Designing an antibody Fv against a Brevundimonas BLUF domain-containing protein

Target sequence: MSGELERLIYASQATRDYPSLEAIAGIVEVSDRNNRQNGVTGALVLADGVFLQVLEGAAPDIELTLSRLLRDPRHTDLQVLQRHPVGFRQFEGWGLVGAALEPTRQSVMDELIGFAQADPDYVVDRVRTLVADQASREAGGRSNDSI

Starting Fv: VH: EVQLVQSGAEVKKPGASVKVSCKASGYTFKYYKIYWVRQAPGQGLEWIGEIQPYDGYTNFNEKFKSRATLTVDTSTSTAYLELSSLRSEDTAVYYCARAIFYYYWGQGTLVTVSS VL: DIQMTQSPSSLSASVGDRVTITCKASQNISRRLAWFQQKPGKAPKGLIRSASTLLSGVPSRFSGSGSGTDFTLTISSLQPEDFATYYCQQYYERPLTFGQGTKVEIK

Predicted complex (target, then binder):
Amino acid sequence: MSGELERLIYASQATRDYPSLEAIAGIVEVSDRNNRQNGVTGALVLADGVFLQVLEGAAPDIELTLSRLLRDPRHTDLQVLQRHPVGFRQFEGWGLVGAALEPTRQSVMDELIGFAQADPDYVVDRVRTLVADQASREAGGRSNDSI
Amino acid sequence: EVQLVQSGAEVKKPGASVKVSCKASGYTFKYYKIYWVRQAPGQGLEWIGEIQPYDGYTNFNEKFKSRATLTVDTSTSTAYLELSSLRSEDTAVYYCARAIFYYYWGQGTLVTVSS
Amino acid sequence: DIQMTQSPSSLSASVGDRVTITCKASQNISRRLAWFQQKPGKAPKGLIRSASTLLSGVPSRFSGSGSGTDFTLTISSLQPEDFATYYCQQYYERPLTFGQGTKVEIK
Repeated sequence: MSGELERLIYASQATRDYPSLEAIAGIVEVSDRNNRQNGVTGALVLADGVFLQVLEGAAPDIELTLSRLLRDPRHTDLQVLQRHPVGFRQFEGWGLVGAALEPTRQSVMDELIGFAQADPDYVVDRVRTLVADQASREAGGRSNDSI
Repeated sequence: EVQLVQSGAEVKKPGASVKVSCKASGYTFKYYKIYWVRQAPGQGLEWIGEIQPYDGYTNFNEKFKSRATLTVDTSTSTAYLELSSLRSEDTAVYYCARAIFYYYWGQGTLVTVSS
Repeated sequence: DIQMTQSPSSLSASVGDRVTITCKASQNISRRLAWFQQKPGKAPKGLIRSASTLLSGVPSRFSGSGSGTDFTLTISSLQPEDFATYYCQQYYERPLTFGQGTKVEIK
């Protein structure tokens, strides 16, 4: 009954200027904790004042998480870009993991939004790469990634 | 297809109230804020306020807060603006619009206030 | 409240001209700015979000730029269907506020 796994892709507008992942660390940390408690996993990408999130969980758990996101004053104007059943999680191990894109890469966010309905698997794969790159950069792999 | 369809034009006397409806279709109504915006004849756009259908939370432009009421009926996917104590300067076209990205507006509702 | 001031209030231009409209905010709004087009008797239509991001279905001759307090909408080659009034809007904080509008007339 409640066991079918869904994946949700949504975008929203940041209400403040967040120039880096460090600037949104509180959002990511709180959401990671809340999502873990609710059986939800996912990722967040920030660029050009827009949050894009991929969330995975049972439908009731996704609904509960959305109700909290709708009341979070750090963003507004949530739009569901895609929601569909899936067979497995792509972000196991994280209630939420995040990446922030440099201003010079704002077109990546437009690409993600543009493909969300037509090719959600592409968007998920792209987001997984972005969060992995962010993790490597923070772990001191920065010099290798800049080539 | 996403649509926002508003109620028809209204003529009111000063001191009356008006209730404008905005029926949404083609999407999950509770996920998106509804903005209300008005435009007096020959004038620019003025934001009245917003409502979040999921929980009924509202924000208002302070200019309207004492006279405006925003409500939703999620069972019919309809948002409502009620404006009380009408004056002639409230004569305007009233629009509903769906956040985010500014893609979807209602067709507008002309409210004329005259004695 | 954040005041949005557009310039000019109106302009006349020929088909093919490059048109530039400016919008100034009374305080830093980052890139939290949208542009709208409105034709007579019609609802506004969104053009641009986040100062420079073109909405789906909007012709590529439209572009936006700016950050902070100074913003620009550009129409690179004016077409007959671009006769309209253009509005900027900040969404940095509530209340949401619009510029007073710029009327573009085709000669």

The site combined strands (A11–Q13, V50, Q79–R83), adjoining loops, and helical stretches at E63–L70 and D110–Q117. Target residues carry no prefix, while H: and L: mark the Fv's heavy and light chains, each numbered sequentially. All structures and effects here are a model's predictions, plausible but never verified by measurement. Each candidate was compared with the parent, the best design up to that point.

The first candidate was H:Y31D in CDR-H1. The tyrosine had no assignable contacts, because the starting Fv could not be placed reliably on the target. The candidate came out behind in the prediction. It could not be placed either, leaving no contacts to explain the difference.

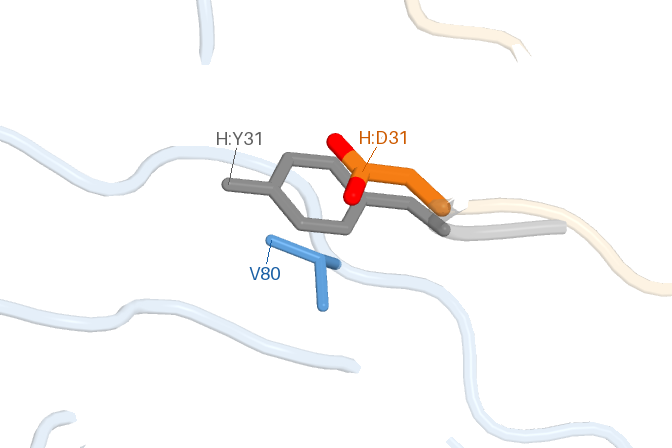
H:Y31D near target V80, with the old side chain in gray, the new one in orange and the target in blue. Only one of the repeated predictions is pictured each time, with dashes for its possible hydrogen bonds; the text follows the consensus of the predictions, so the two can differ.

H:Y31W+H:Y32D+H:K33L replaced three consecutive CDR-H1 residues, none with known partners. Predicted affinity was far higher, and this became the parent. A defined interface appeared, with H:W31 lying against E63, L66, S67, L70 and V80. H:D32 rested on Q79 and hydrogen-bonded to the V80 backbone, while H:L33 met D77. The broad indole plausibly suited the leucine- and valine-rich patch, but the gain belonged to the three mutations together.

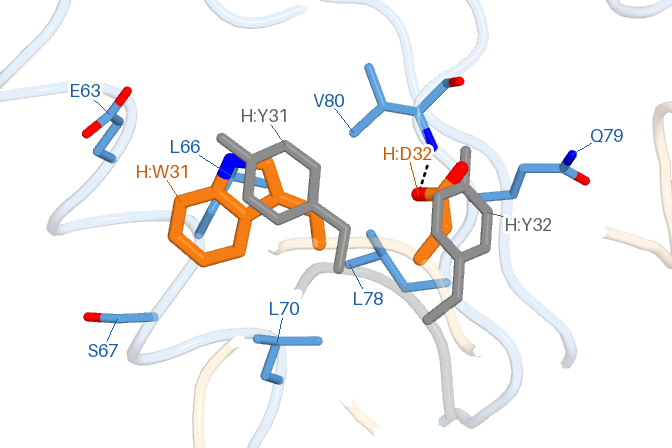
H:Y31W and H:Y32D with target E63, L66, S67, L70 and L78–V80.

In H:T28V+L:R31D+L:R94Y, the threonine had grazed R83, and L:R31 and L:R94 had formed salt bridges with D48 and D77, respectively. The combination was predicted to destabilize the complex greatly. No dependable binding mode remained. Removing two positive charges from acidic partners, and making one negative, was a likely cause.

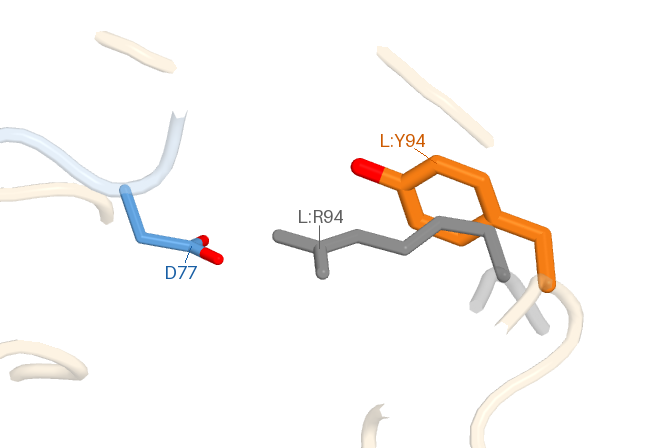
L:R94Y beside target D77.

H:D32L+H:R98V+H:A99V changed two residues that hydrogen-bonded to the V80 backbone, along with an alanine that, like H:D32, touched Q79, though only lightly. This candidate fell far behind in the prediction, and its position on the target became uncertain. Leucine and valine side chains cannot form hydrogen bonds, so the polar backbone at V80 may have been left without partners.

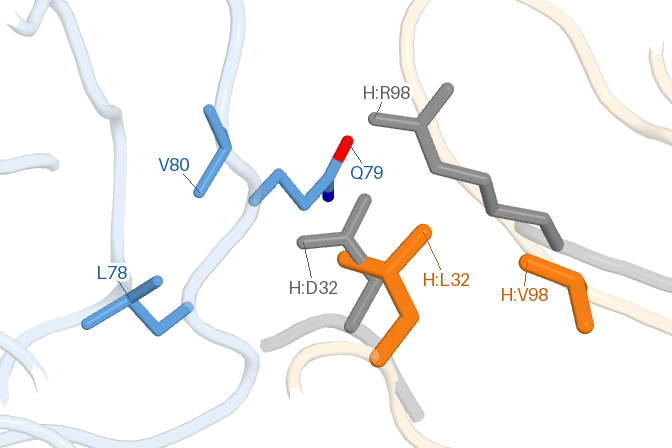
H:D32L and H:R98V with target L78, Q79 and V80.

L:R32K altered a CDR-L1 arginine that leaned on Q13 and hydrogen-bonded to the A14 backbone. Predicted affinity was essentially unchanged, and the parent was kept. Lysine preserved the A14 bond and added one to Q13, although the bond from H:Y104 to Q117 disappeared. Another long, positive donor could apparently do the same job.

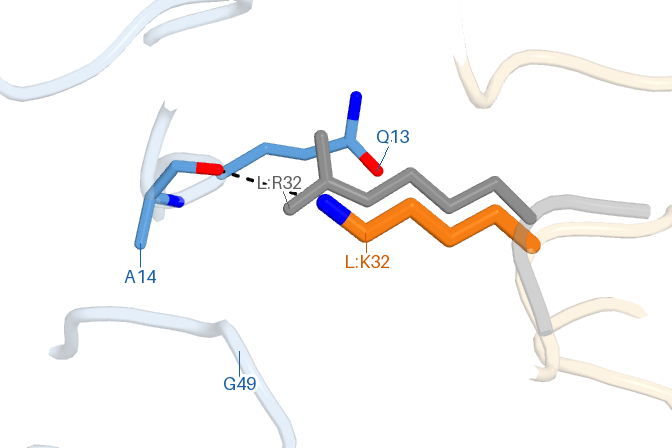
L:R32K with target Q13, A14 and G49.

H:I34M changed a CDR-H1 residue with no persistent target contact. It was predicted to stabilize the complex and was carried forward. Methionine made no steady contact either, so the interface did not explain the gain. A better fit beneath the loop was one possibility.

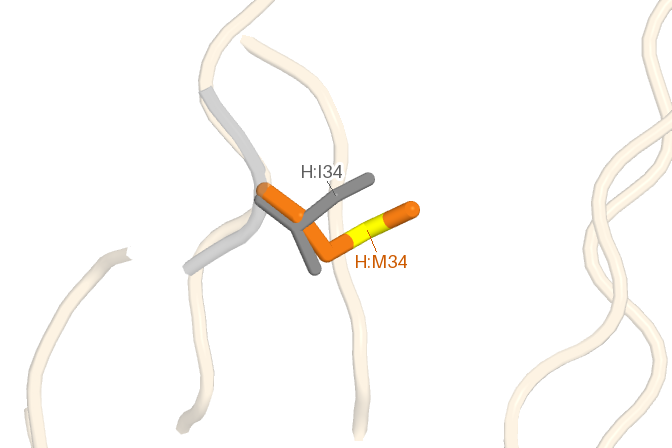
H:I34M, with no target residue close enough to be drawn.

Next came H:Y54F+H:I100T+H:F101M. H:Y54 in CDR-H2 had covered S67 and L70. In CDR-H3, H:I100 had met D77, H:F101 had nestled among A11, S12, Q13, V50, Q79 and I113, and both had hydrogen-bonded to Q79 through their backbones. Predicted affinity was much lower. H:F54 kept the tyrosine's contacts, but H:T100 only skimmed the target and lost its Q79 bond, and H:M101 no longer reached S12. The bonds from H:Y102 to Q79 and L:T53 to D110 also vanished, as did the contact of L:R32 with Q13. This suggested that CDR-H3 sat less well with the smaller threonine and flexible methionine, though neither was tested alone.

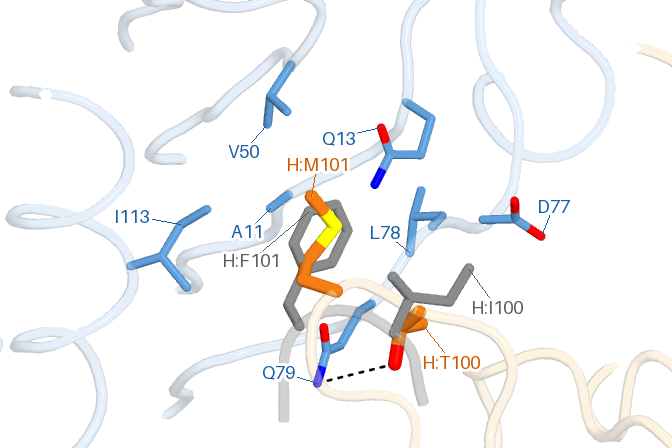
H:F101M and H:I100T with target A11, Q13, V50, D77–Q79 and I113.

H:F29L+L:Y91I replaced a phenylalanine with no lasting target contact and a CDR-L3 tyrosine that lay against Q13. The pair came out ahead in the prediction and became the parent. H:L29 likewise made no steady contact, and L:I91 only brushed Q13. The contacts thus offered no explanation, and neither mutation could be credited individually.

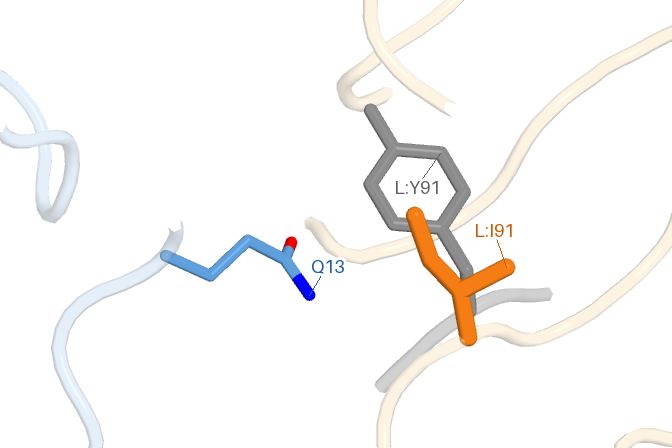
L:Y91I beside target Q13.

H:D32S+H:Y54H+H:Y104R touched all three heavy-chain loops, at residues that had engaged Q79 and V80, S67 and L70, and Q117, respectively. A large destabilization of the complex was predicted. The model could no longer settle on an arrangement, perhaps because three separate attachment points had been disturbed at once.

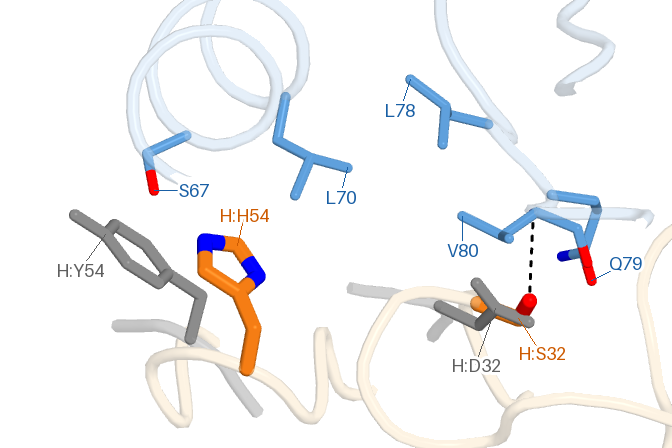
H:D32S and H:Y54H with target S67, L70 and L78–V80.

H:Y54V+H:Y102G removed two aromatic rings. H:Y54 had rested on S67 and L70. H:Y102 had bonded to Q79 through its backbone, lain against I113 and Q117, and hydrogen-bonded to the backbones of both. Predicted affinity was far lower. Valine scarcely reached L70, and glycine kept only a faint contact with Q79. H:R98 and H:A99 gained contact with Q79, but H:I100 lost its bond there, H:Y104 its bond to Q117, and L:R32 its contact with Q13. Losing the tyrosine that bridged strand and helix probably loosened CDR-H3, though the valine may have contributed.

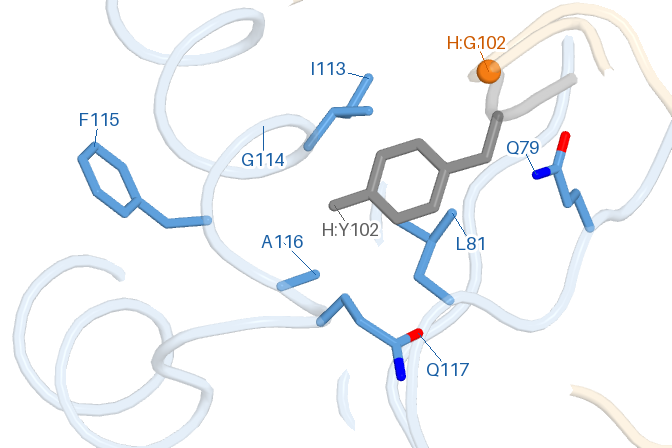
H:Y102G with target Q79, L81 and I113–Q117.

H:Q52D changed a CDR-H2 glutamine that sat against L70. On its own, it put the candidate far behind in the prediction. The Fv lost its defined placement, presumably because a shorter, charged side chain was costly to bury beside leucine.

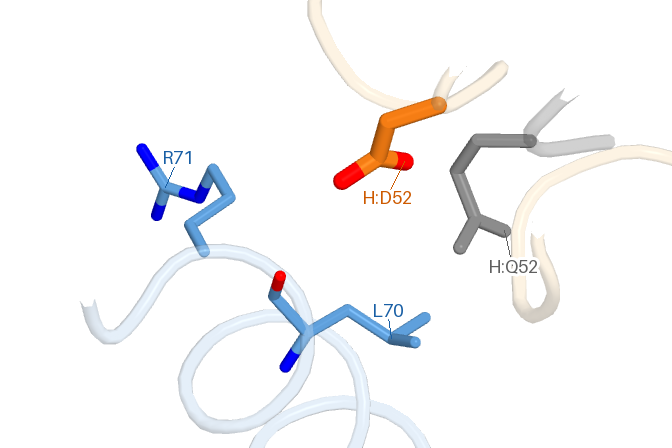
H:Q52D with target L70 and R71.

H:W31Y restored the starting residue in place of the tryptophan spanning E63, L66, S67, L70 and V80. Predicted affinity was lower. Tyrosine hydrogen-bonded to E63 and R83 and kept L66 and V80, but gave up S67 and L70. This isolated a contribution from the tryptophan, whose wider coverage seemed worth more than the new polar bonds.

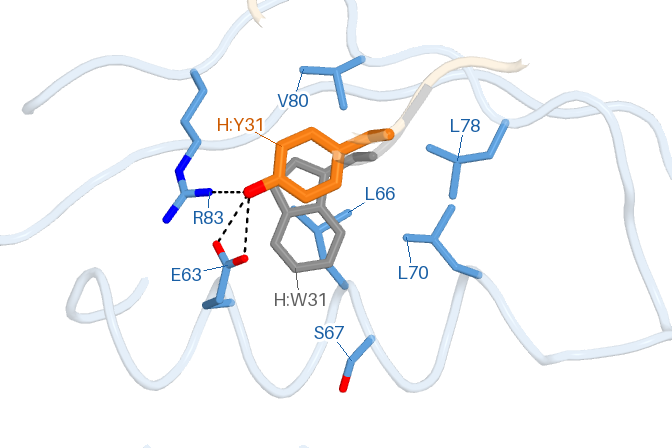
H:W31Y with target E63, L66, S67, L70, L78, V80 and R83.

L:R32G removed the side chain that, in this parent, contacted Q13 and hydrogen-bonded to the backbones of A14 and G49. It was predicted to destabilize the complex severely, and no reliable docking geometry survived. Since lysine had been tolerated, the position appeared to need a long donor able to reach the target's backbone.

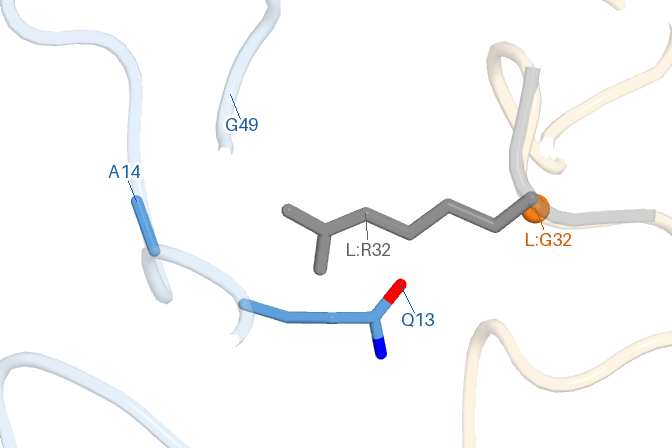
L:R32G with target Q13, A14 and G49.

H:D32P+H:F101I+H:Y102N replaced the aspartate at Q79 and V80, the phenylalanine among A11, S12, V50, Q79 and I113, and the tyrosine linking Q79 to I113 and Q117. The prediction placed it far behind the parent. Its interface could not be resolved. Losing both rings probably left hydrophobic surface uncovered, and proline may also have distorted CDR-H1.

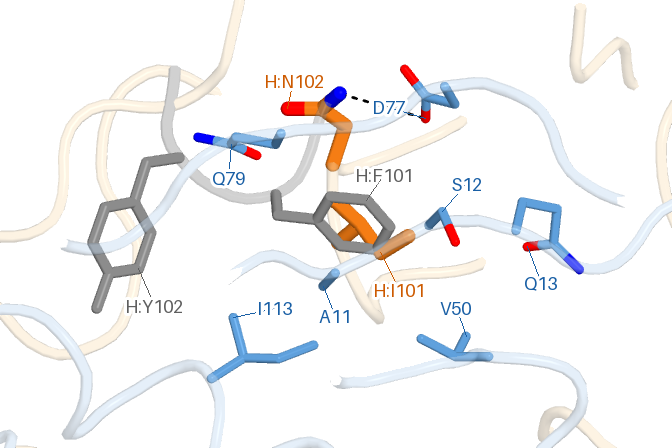
H:F101I and H:Y102N with target A11–Q13, V50, D77, Q79 and I113.

H:Y54Q singled out the tyrosine on S67 and L70. It came out about level in the prediction, so the parent stayed. Glutamine hydrogen-bonded to S67 and still touched L70, while H:K30 lost its salt bridge to E63 and H:W31 its contact with S67. A ring was apparently unnecessary here, and gains and losses may have balanced.

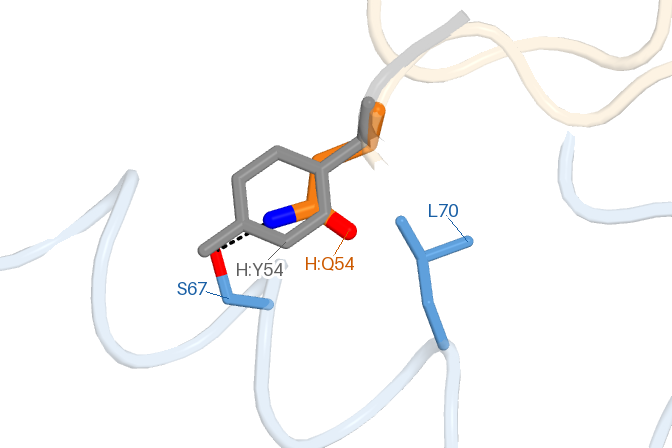
H:Y54Q with target S67 and L70.

H:Y102S+L:R94H changed the tyrosine joining Q79, I113 and Q117 and the arginine paired with D77. Predicted affinity was much lower. Serine made only glancing contact with Q79, histidine found no steady partner, and L:R32 lost its bond to G49. Both replacements seemed too short for the old contacts, and histidine is also mostly uncharged, but their effects could not be separated.

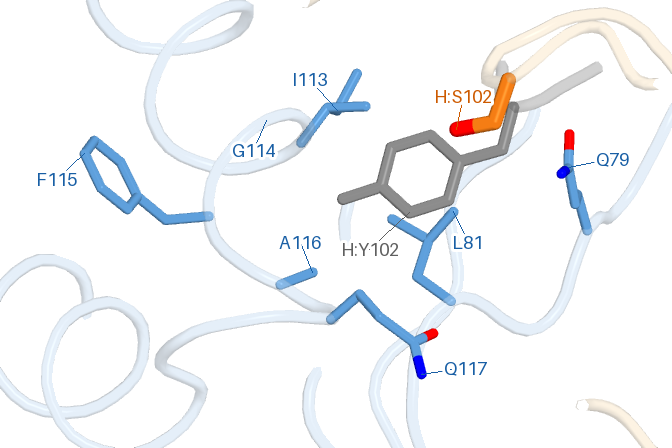
H:Y102S with target Q79, L81 and I113–Q117.

The best design overall carried H:F29L+H:Y31W+H:Y32D+H:K33L+H:I34M+L:Y91I. It came out far ahead of the start in the prediction, with a confidently modelled interface.

Final Fv: VH: EVQLVQSGAEVKKPGASVKVSCKASGYTLKWDLMYWVRQAPGQGLEWIGEIQPYDGYTNFNEKFKSRATLTVDTSTSTAYLELSSLRSEDTAVYYCARAIFYYYWGQGTLVTVSS VL: DIQMTQSPSSLSASVGDRVTITCKASQNISRRLAWFQQKPGKAPKGLIRSASTLLSGVPSRFSGSGSGTDFTLTISSLQPEDFATYYCQQIYERPLTFGQGTKVEIK

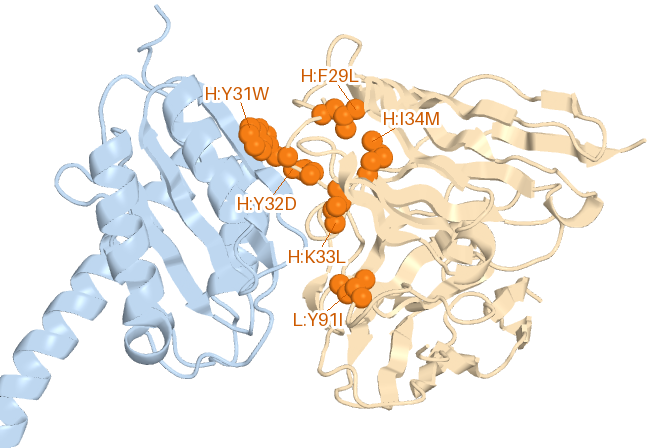
The final complex, with the target in pale blue, the Fv in pale orange and side chains that differ from the start as orange spheres.

The predictions favored a large aromatic at H:31 over L66, L70 and V80, with tryptophan preferred to tyrosine. Single mutations also supported neutral glutamine over aspartate at H:52 and a long, positive donor at L:32, while H:54 accepted tyrosine or glutamine. Methionine at H:34, away from the target, helped too.

The modelled core relied on H:D32 and H:R98 bonding to the V80 backbone, and on the backbones of H:I100, H:F101 and H:Y102 bonding to Q79, with the two rings covering V50, I113 and Q117 between them. Around it, H:K30, L:R49 and L:R94 paired with E63, D110 and D77, respectively. Evidence for these positions came only from contacts or combined mutations. Within that limit, the predictions argued against shrinking the CDR-H3 aromatics, removing the partners of the V80 backbone, or giving up positive charges that faced the target's acidic residues.